Sequence variants of an antibody Fv against an N-acetyltransferase

The target is an N-acetyltransferase, or possibly one domain of it: MTIQYLEGKHRFYVPGLAGEPDVAEVTFQREGDNIGIIDHIYVNPNYRGQGIAEHLFELAVEKLKQEGRKIIPVCSYAKVQFERKTHLQHLLVKE

The starting binder is an antibody Fv: VH: QVQLQQSGPRLVRPSQTLSLTCAISGDSSTSKIILWSWIRQSPSRGLEWLGRTMYIELWINKYAVSVESRITVNPDTSRNQFTLQLNSVTPEDTALYYCARGLLGIKFPNYFEYWGQGTLVTVSS VL: QSALTQPASVSGSPGQSITISCTGTSSILGGSNDVHWYQQHPDKAPKVLLYEVSKRPSGVSSRFSGSKSGNTASLTISGLQAEDQADYHCQSYEGGMVTVFGGGTKLTVL

The site spans target strands, including I35, I37, D39 to Y42 and I72, loop residues such as V74 and V93, and a helix bearing S76, K79 and E83. Binder residues carry the prefix H: (heavy chain) or L: (light chain), while target residues have none. Numbering runs sequentially along each chain, without an antibody numbering scheme. All structures and binding changes are computed, and none is measured. Each round mutates the template, meaning the best design so far.

Round 1 makes H:G105A and H:I106V in CDR-H3, where the glycine grazes K79 and the isoleucine rests against K79, E83 and L92. Predicted affinity falls sharply. No reliable complex emerges, so the cause is uncertain, but the loop may need glycine's flexibility or isoleucine's reach.

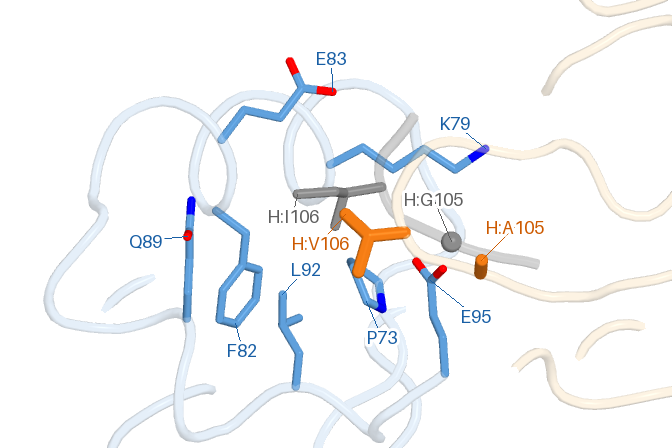
H:G105A and H:I106V near K79, E83 and L92, with old side chains gray, new ones orange and target residues blue. The close-ups each come from a single predicted structure, whose polar contacts are dashed; some don't hold up in repeat predictions, and the text doesn't count them.

Round 2 pairs L:S32D in CDR-L1 with L:G96Y in CDR-L3. The serine hydrogen-bonds to the I41 backbone, and the glycine's backbone bonds to D39. The pair is computed to be strongly unfavorable, and its placement is uncertain. Such close approaches may leave little room for charge or bulk.

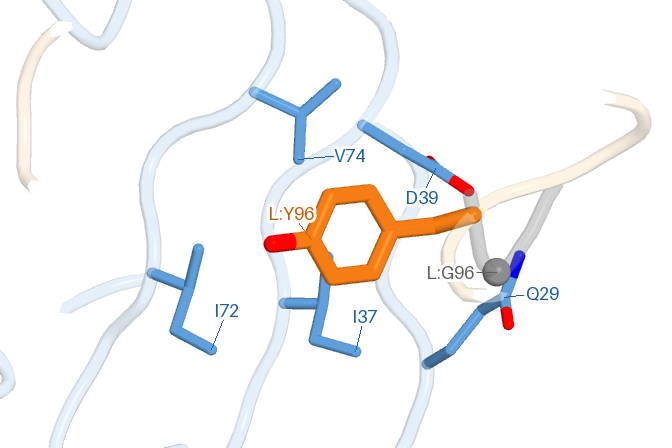
L:G96Y with Q29, I37 and D39.

Round 3 combines H:L104D and L:S26F, replacing a CDR-H3 leucine lying against I72 and a CDR-L1 serine that brushes H40. The variant is expected to be a weaker binder. Its contacts cannot be assigned, though a carboxylate beside nonpolar I72 is plausibly costly.

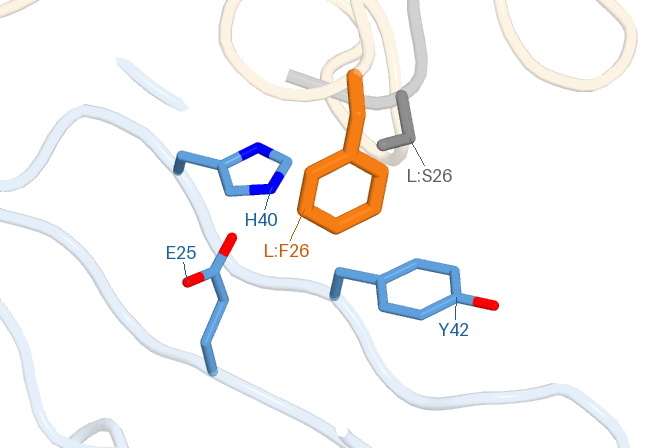
L:S26F with E25, H40 and Y42.

Round 4 introduces H:N110T and L:S32T. The CDR-H3 asparagine bonds to K79 and the V74 backbone, while the serine holds I41. Predicted affinity drops steeply, leaving no dependable binding geometry. Threonine is also polar, but its branched shape may spoil the hydrogen bonding at either position.

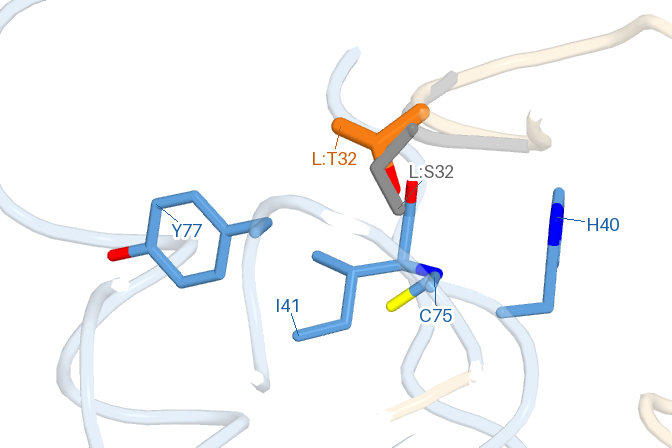
L:S32T, overlaid on the template's pose, with H40, I41 and C75.

Round 5 tests H:M54F in CDR-H2 and L:M97L in CDR-L3. The first methionine only skims I72, and the second sits against I37 and V74. The combination is computed to be favorable and becomes the template. Phenylalanine now packs against I72 and leucine keeps both partners, suggesting that less flexible hydrophobic side chains suit this patch. Elsewhere, H:R52 gains a salt bridge to E31 and L:D34 a bond to the S76 backbone, while H:I106 leaves K79 and H:N110 loses its V74 bond.

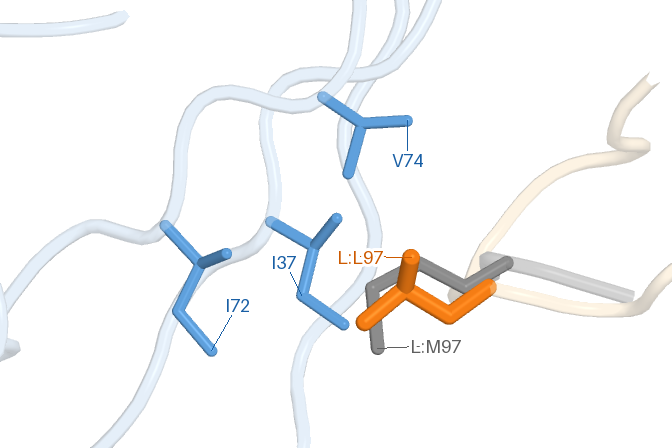
L:M97L with I37, I72 and V74.

In round 6, H:N110E replaces the asparagine bonded to K79, and L:S27Q a CDR-L1 serine at the edge of H40. A much weaker binder is expected, and no clear docking results. Although glutamate could pair with lysine, it may be too long here, and it cannot donate a hydrogen bond. The glutamine may also contribute.

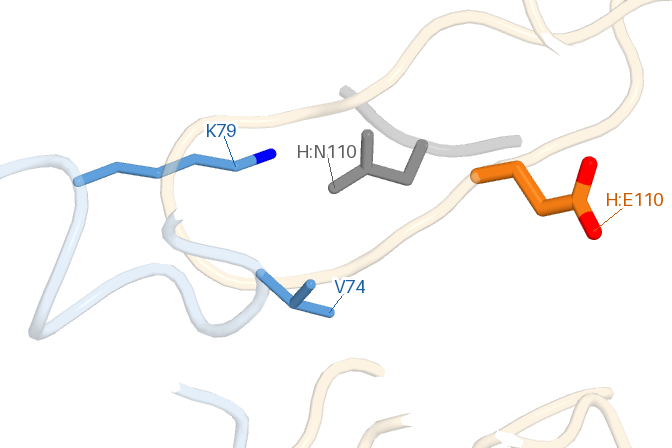
H:N110E, overlaid on the template's pose, with V74 and K79.

Round 7 alters CDR-H2 with H:I56V and H:L58Q. The isoleucine contacts I35 and V93, whereas the leucine has no steady partner. Predicted affinity rises, and both mutations enter the template. Valine keeps the same partners and glutamine lightly touches G32 and D33, though L:L97 loses I37. A smaller side chain may fit better at H:56, or a polar one may suit the rim at H:58.

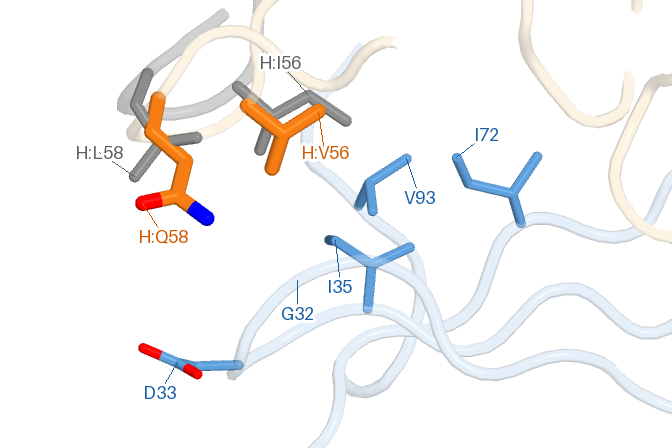
H:I56V and H:L58Q with G32, D33, I35 and V93.

Round 8 applies H:V56L to the valine against I35 and V93, and H:P109Q to a CDR-H3 proline grazing K79. The result is computed to be highly unfavorable, with no trustworthy interface. Leucine branches differently from valine and isoleucine and may fit poorly, or losing proline may loosen the loop.

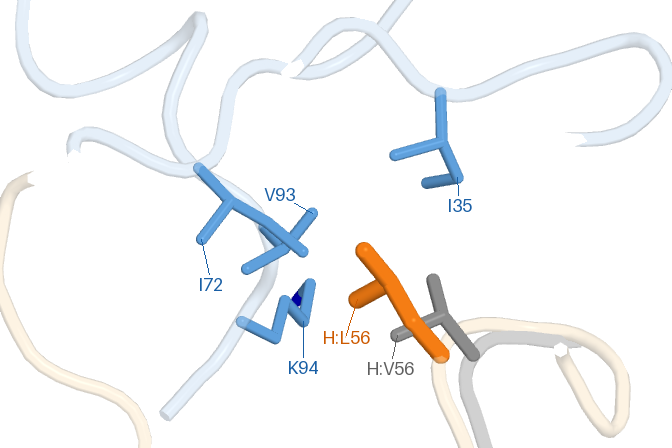
H:V56L, overlaid on the template's pose, with I35, I72 and V93.

Round 9 brings together H:G105Y, L:G30Q in CDR-L1 and L:E52Y in CDR-L2. The old residues make only glancing contacts: H:G105 with K79, L:G30 with H40, and L:E52 with S76 and K79. Predicted affinity falls. H:Y105 reaches E95, L:Q30 meets Y42, and L:Y52 lies against S76 and bonds to K79. However, L:S32 loses its hydrogen bonds and packing with I41, which may outweigh these additions.

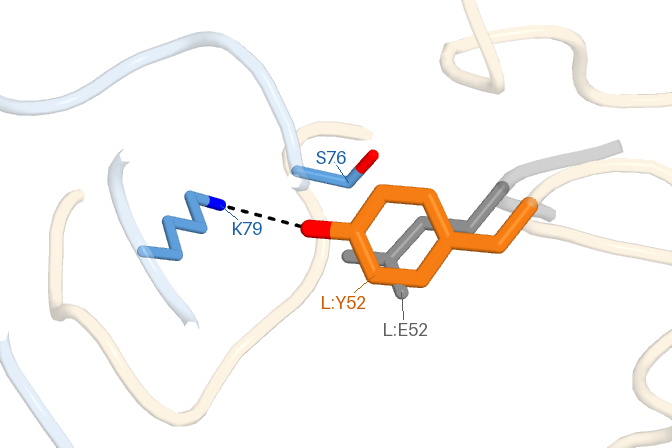
L:E52Y with S76 and K79.

Round 10 makes H:F54Y, H:Q58E and L:G30E. The phenylalanine rests on I72, the glutamine skims G32 and D33, and the glycine brushes H40. This variant is expected to be a stronger binder and becomes the template. Tyrosine keeps I72 and adds a hydrogen bond to E31, H:E58 bonds to the D33 backbone, and L:E30 lies against Y42. L:L97 also regains I37. The gain probably comes from adding contacts while preserving existing ones, though no single mutation can be credited.

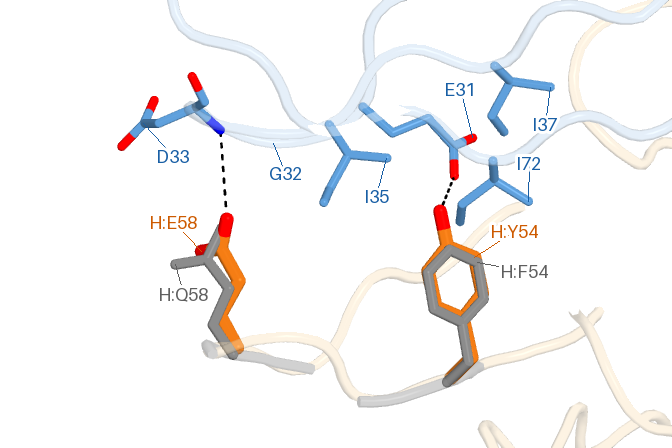
H:F54Y and H:Q58E with E31, D33 and I72.

Round 11 tests H:E57D, H:I106W and L:E30S. H:E57, in CDR-H2, bonds to N34, the isoleucine contacts P73, E83 and L92, and L:E30 touches Y42. Predicted affinity is essentially unchanged, so the template stays. The shorter aspartate loses N34, tryptophan adds Q89, and serine still meets Y42. Gains and losses may cancel, or each may matter little.

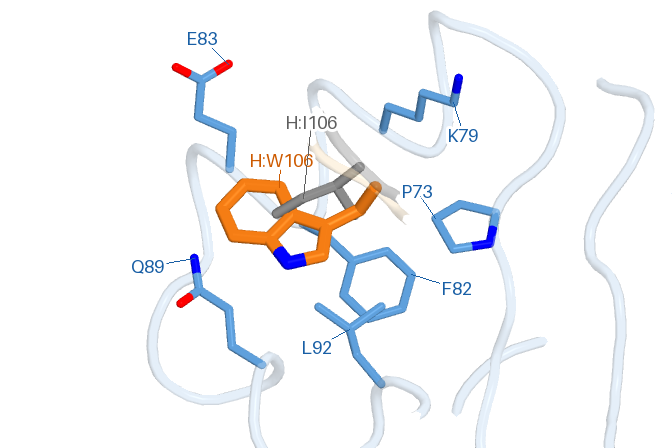
H:I106W with P73, E83, Q89 and L92.

Round 12 combines H:I60R, H:I106N and L:S32I. H:I60, in CDR-H2, lies against E31 and I35, H:I106 against P73, E83 and L92, and L:S32 bonds to I41. The set is computed to be very unfavorable and yields no credible complex. Putting polar groups at packing positions and a bulky hydrophobe at a hydrogen-bonding one could each do harm.

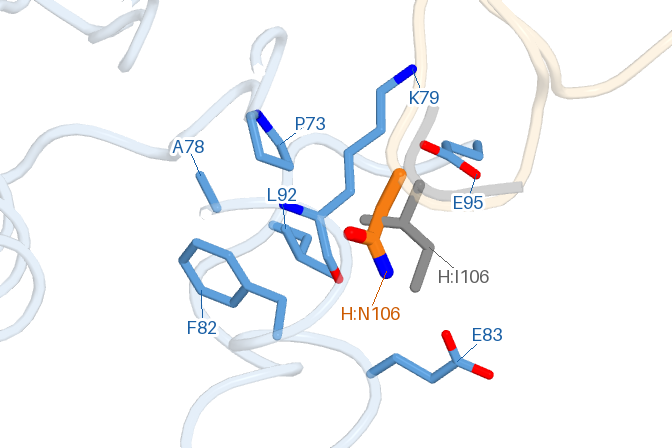
H:I106N with P73, F82, E83 and L92.

Round 13 introduces H:T30S in CDR-H1 and L:G95S in CDR-L3. The threonine grazes E95, and the glycine Q29 and D39. The pair is computed to be neutral and is not kept. H:S30 brushes K94, H:I33 gains packing there, and L:S95 meets Q29. These contacts are probably too peripheral to matter much.

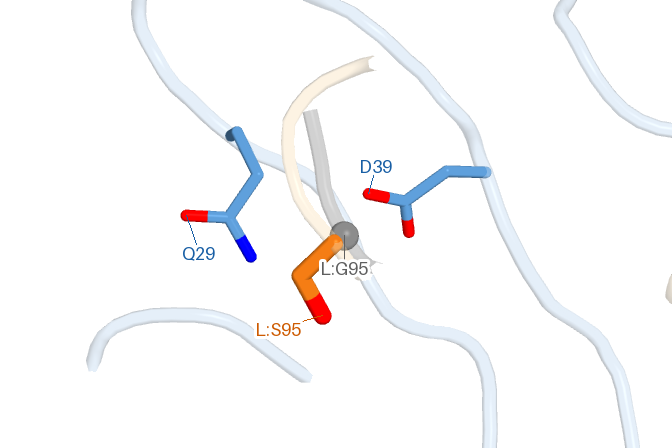
L:G95S with Q29 and D39.

Round 14 repeats H:T30S, near E95, alongside H:F108H and H:E113D in CDR-H3. The phenylalanine bonds to K79 through its backbone, and the glutamate has no stable target contact. Predicted affinity holds about level, and the template is retained. Neither H:S30 nor H:D113 engages the target. Histidine keeps the K79 bond, presumably because a backbone interaction depends little on which ring is attached.

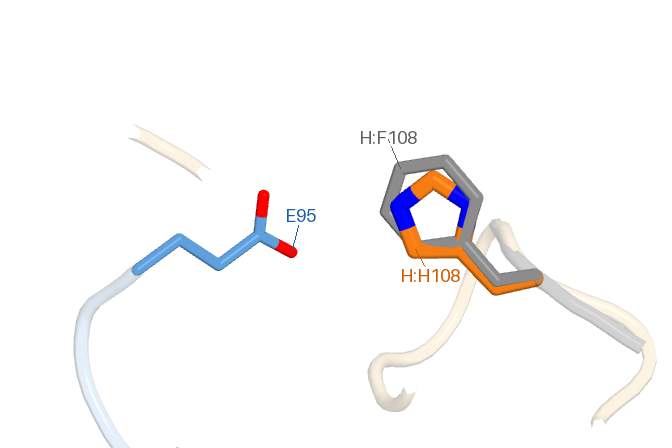
H:F108H with E95.

Round 15 pairs L:E30M, at the Y42 contact, with L:E52Y, where glutamate skims S76 and K79. A weaker binder is expected. Methionine keeps Y42 and tyrosine engages S76 and K79, but L:S32 again loses its hold on I41. The parallel with round 9 suggests that the tyrosine displaces CDR-L1, although both variants also change L:30.

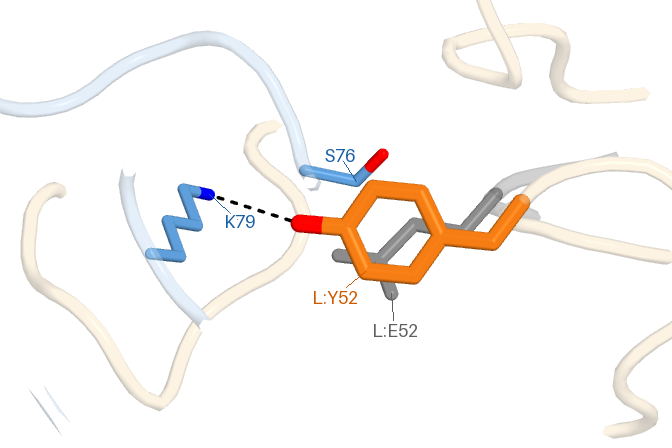
L:E52Y with S76 and K79.

Round 16 makes H:Y54L, H:P109E and L:G95H. The tyrosine engages E31 and I72, the proline grazes K79, and the glycine brushes Q29 and D39. Together they are computed to be unfavorable. Leucine has no steady contact, glutamate only skims K79, and histidine rests on T27 and Q29. L:S32 gains a bond to S76, but H:N110 and L:D34 lose theirs to the V74 and S76 backbones. These losses and the missing ring at H:54 are plausible causes.

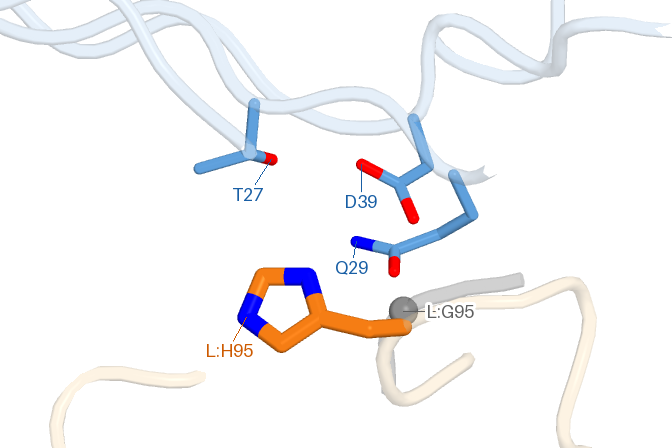
L:G95H with T27, Q29 and D39.

Round 17 changes CDR-L1 with L:E30G and L:D34N. The glutamate lies against Y42, and the aspartate bonds to the side chain and backbone of S76. Predicted affinity falls. Glycine gives up Y42, and asparagine merely brushes V74, C75 and S76. L:S32 trades its I41 packing for contacts with S76 and Y77, and H:N110 loses its V74 bond. Aspartate may be the better acceptor for S76, though its effect is not isolated.

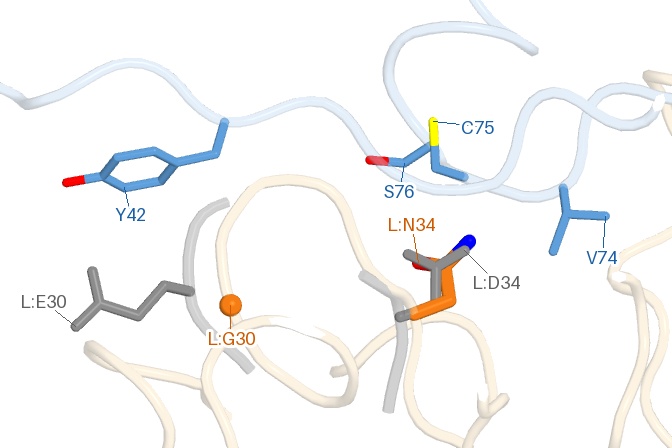
L:D34N and L:E30G with Y42, V74, C75 and S76.

The best design overall is the round 10 template, which is expected to be a much stronger binder than the start: VH: QVQLQQSGPRLVRPSQTLSLTCAISGDSSTSKIILWSWIRQSPSRGLEWLGRTYYVEEWINKYAVSVESRITVNPDTSRNQFTLQLNSVTPEDTALYYCARGLLGIKFPNYFEYWGQGTLVTVSS VL: QSALTQPASVSGSPGQSITISCTGTSSILEGSNDVHWYQQHPDKAPKVLLYEVSKRPSGVSSRFSGSKSGNTASLTISGLQAEDQADYHCQSYEGGLVTVFGGGTKLTVL

Its interface is confidently modelled, and it differs from the start by H:M54Y, H:I56V, H:L58E, L:G30E and L:M97L.

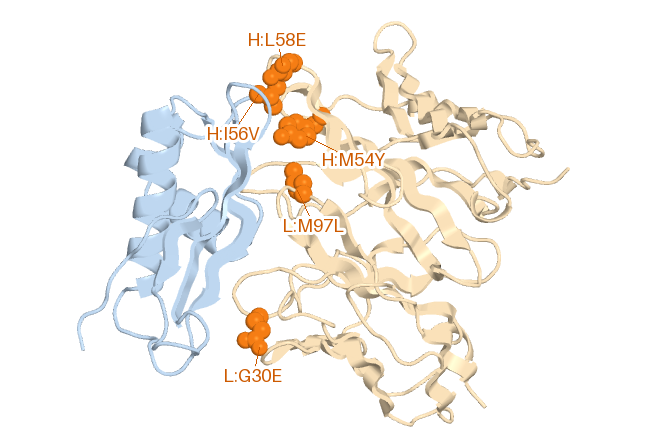
The final complex, with the target pale blue, the binder pale orange and side chains that differ from the start as orange spheres.

The predictions favor a binder that covers the nonpolar patch of I35, I37, I72, V74 and V93, using an aromatic ring at H:54, valine at H:56, isoleucines at H:33 and H:60, and leucine at L:97. A large hydrophobe at H:106, isoleucine or possibly tryptophan, suits the surface around P73 and L92. At the rim, the preferred design offers H:R52 and H:Y54 to E31, glutamates at H:57 and H:58 to N34 and the D33 backbone, H:K107 to E83, and a side chain at L:30 to Y42.

The predictions also favor small residues at the close hydrogen-bonding positions: serine at L:32 for I41, aspartate at L:34 for S76, glycine at L:96 for D39 and asparagine at H:110 for V74. They argue against replacing these, H:G105 or H:P109, and against aspartate at H:104, leucine at H:54 or H:56, a smaller residue at H:106 or tyrosine at L:52. Because the mutations come in groups, each individual preference is an inference. Across the series, extra contacts appear to help only when the hydrogen bonds to I41 and S76 survive.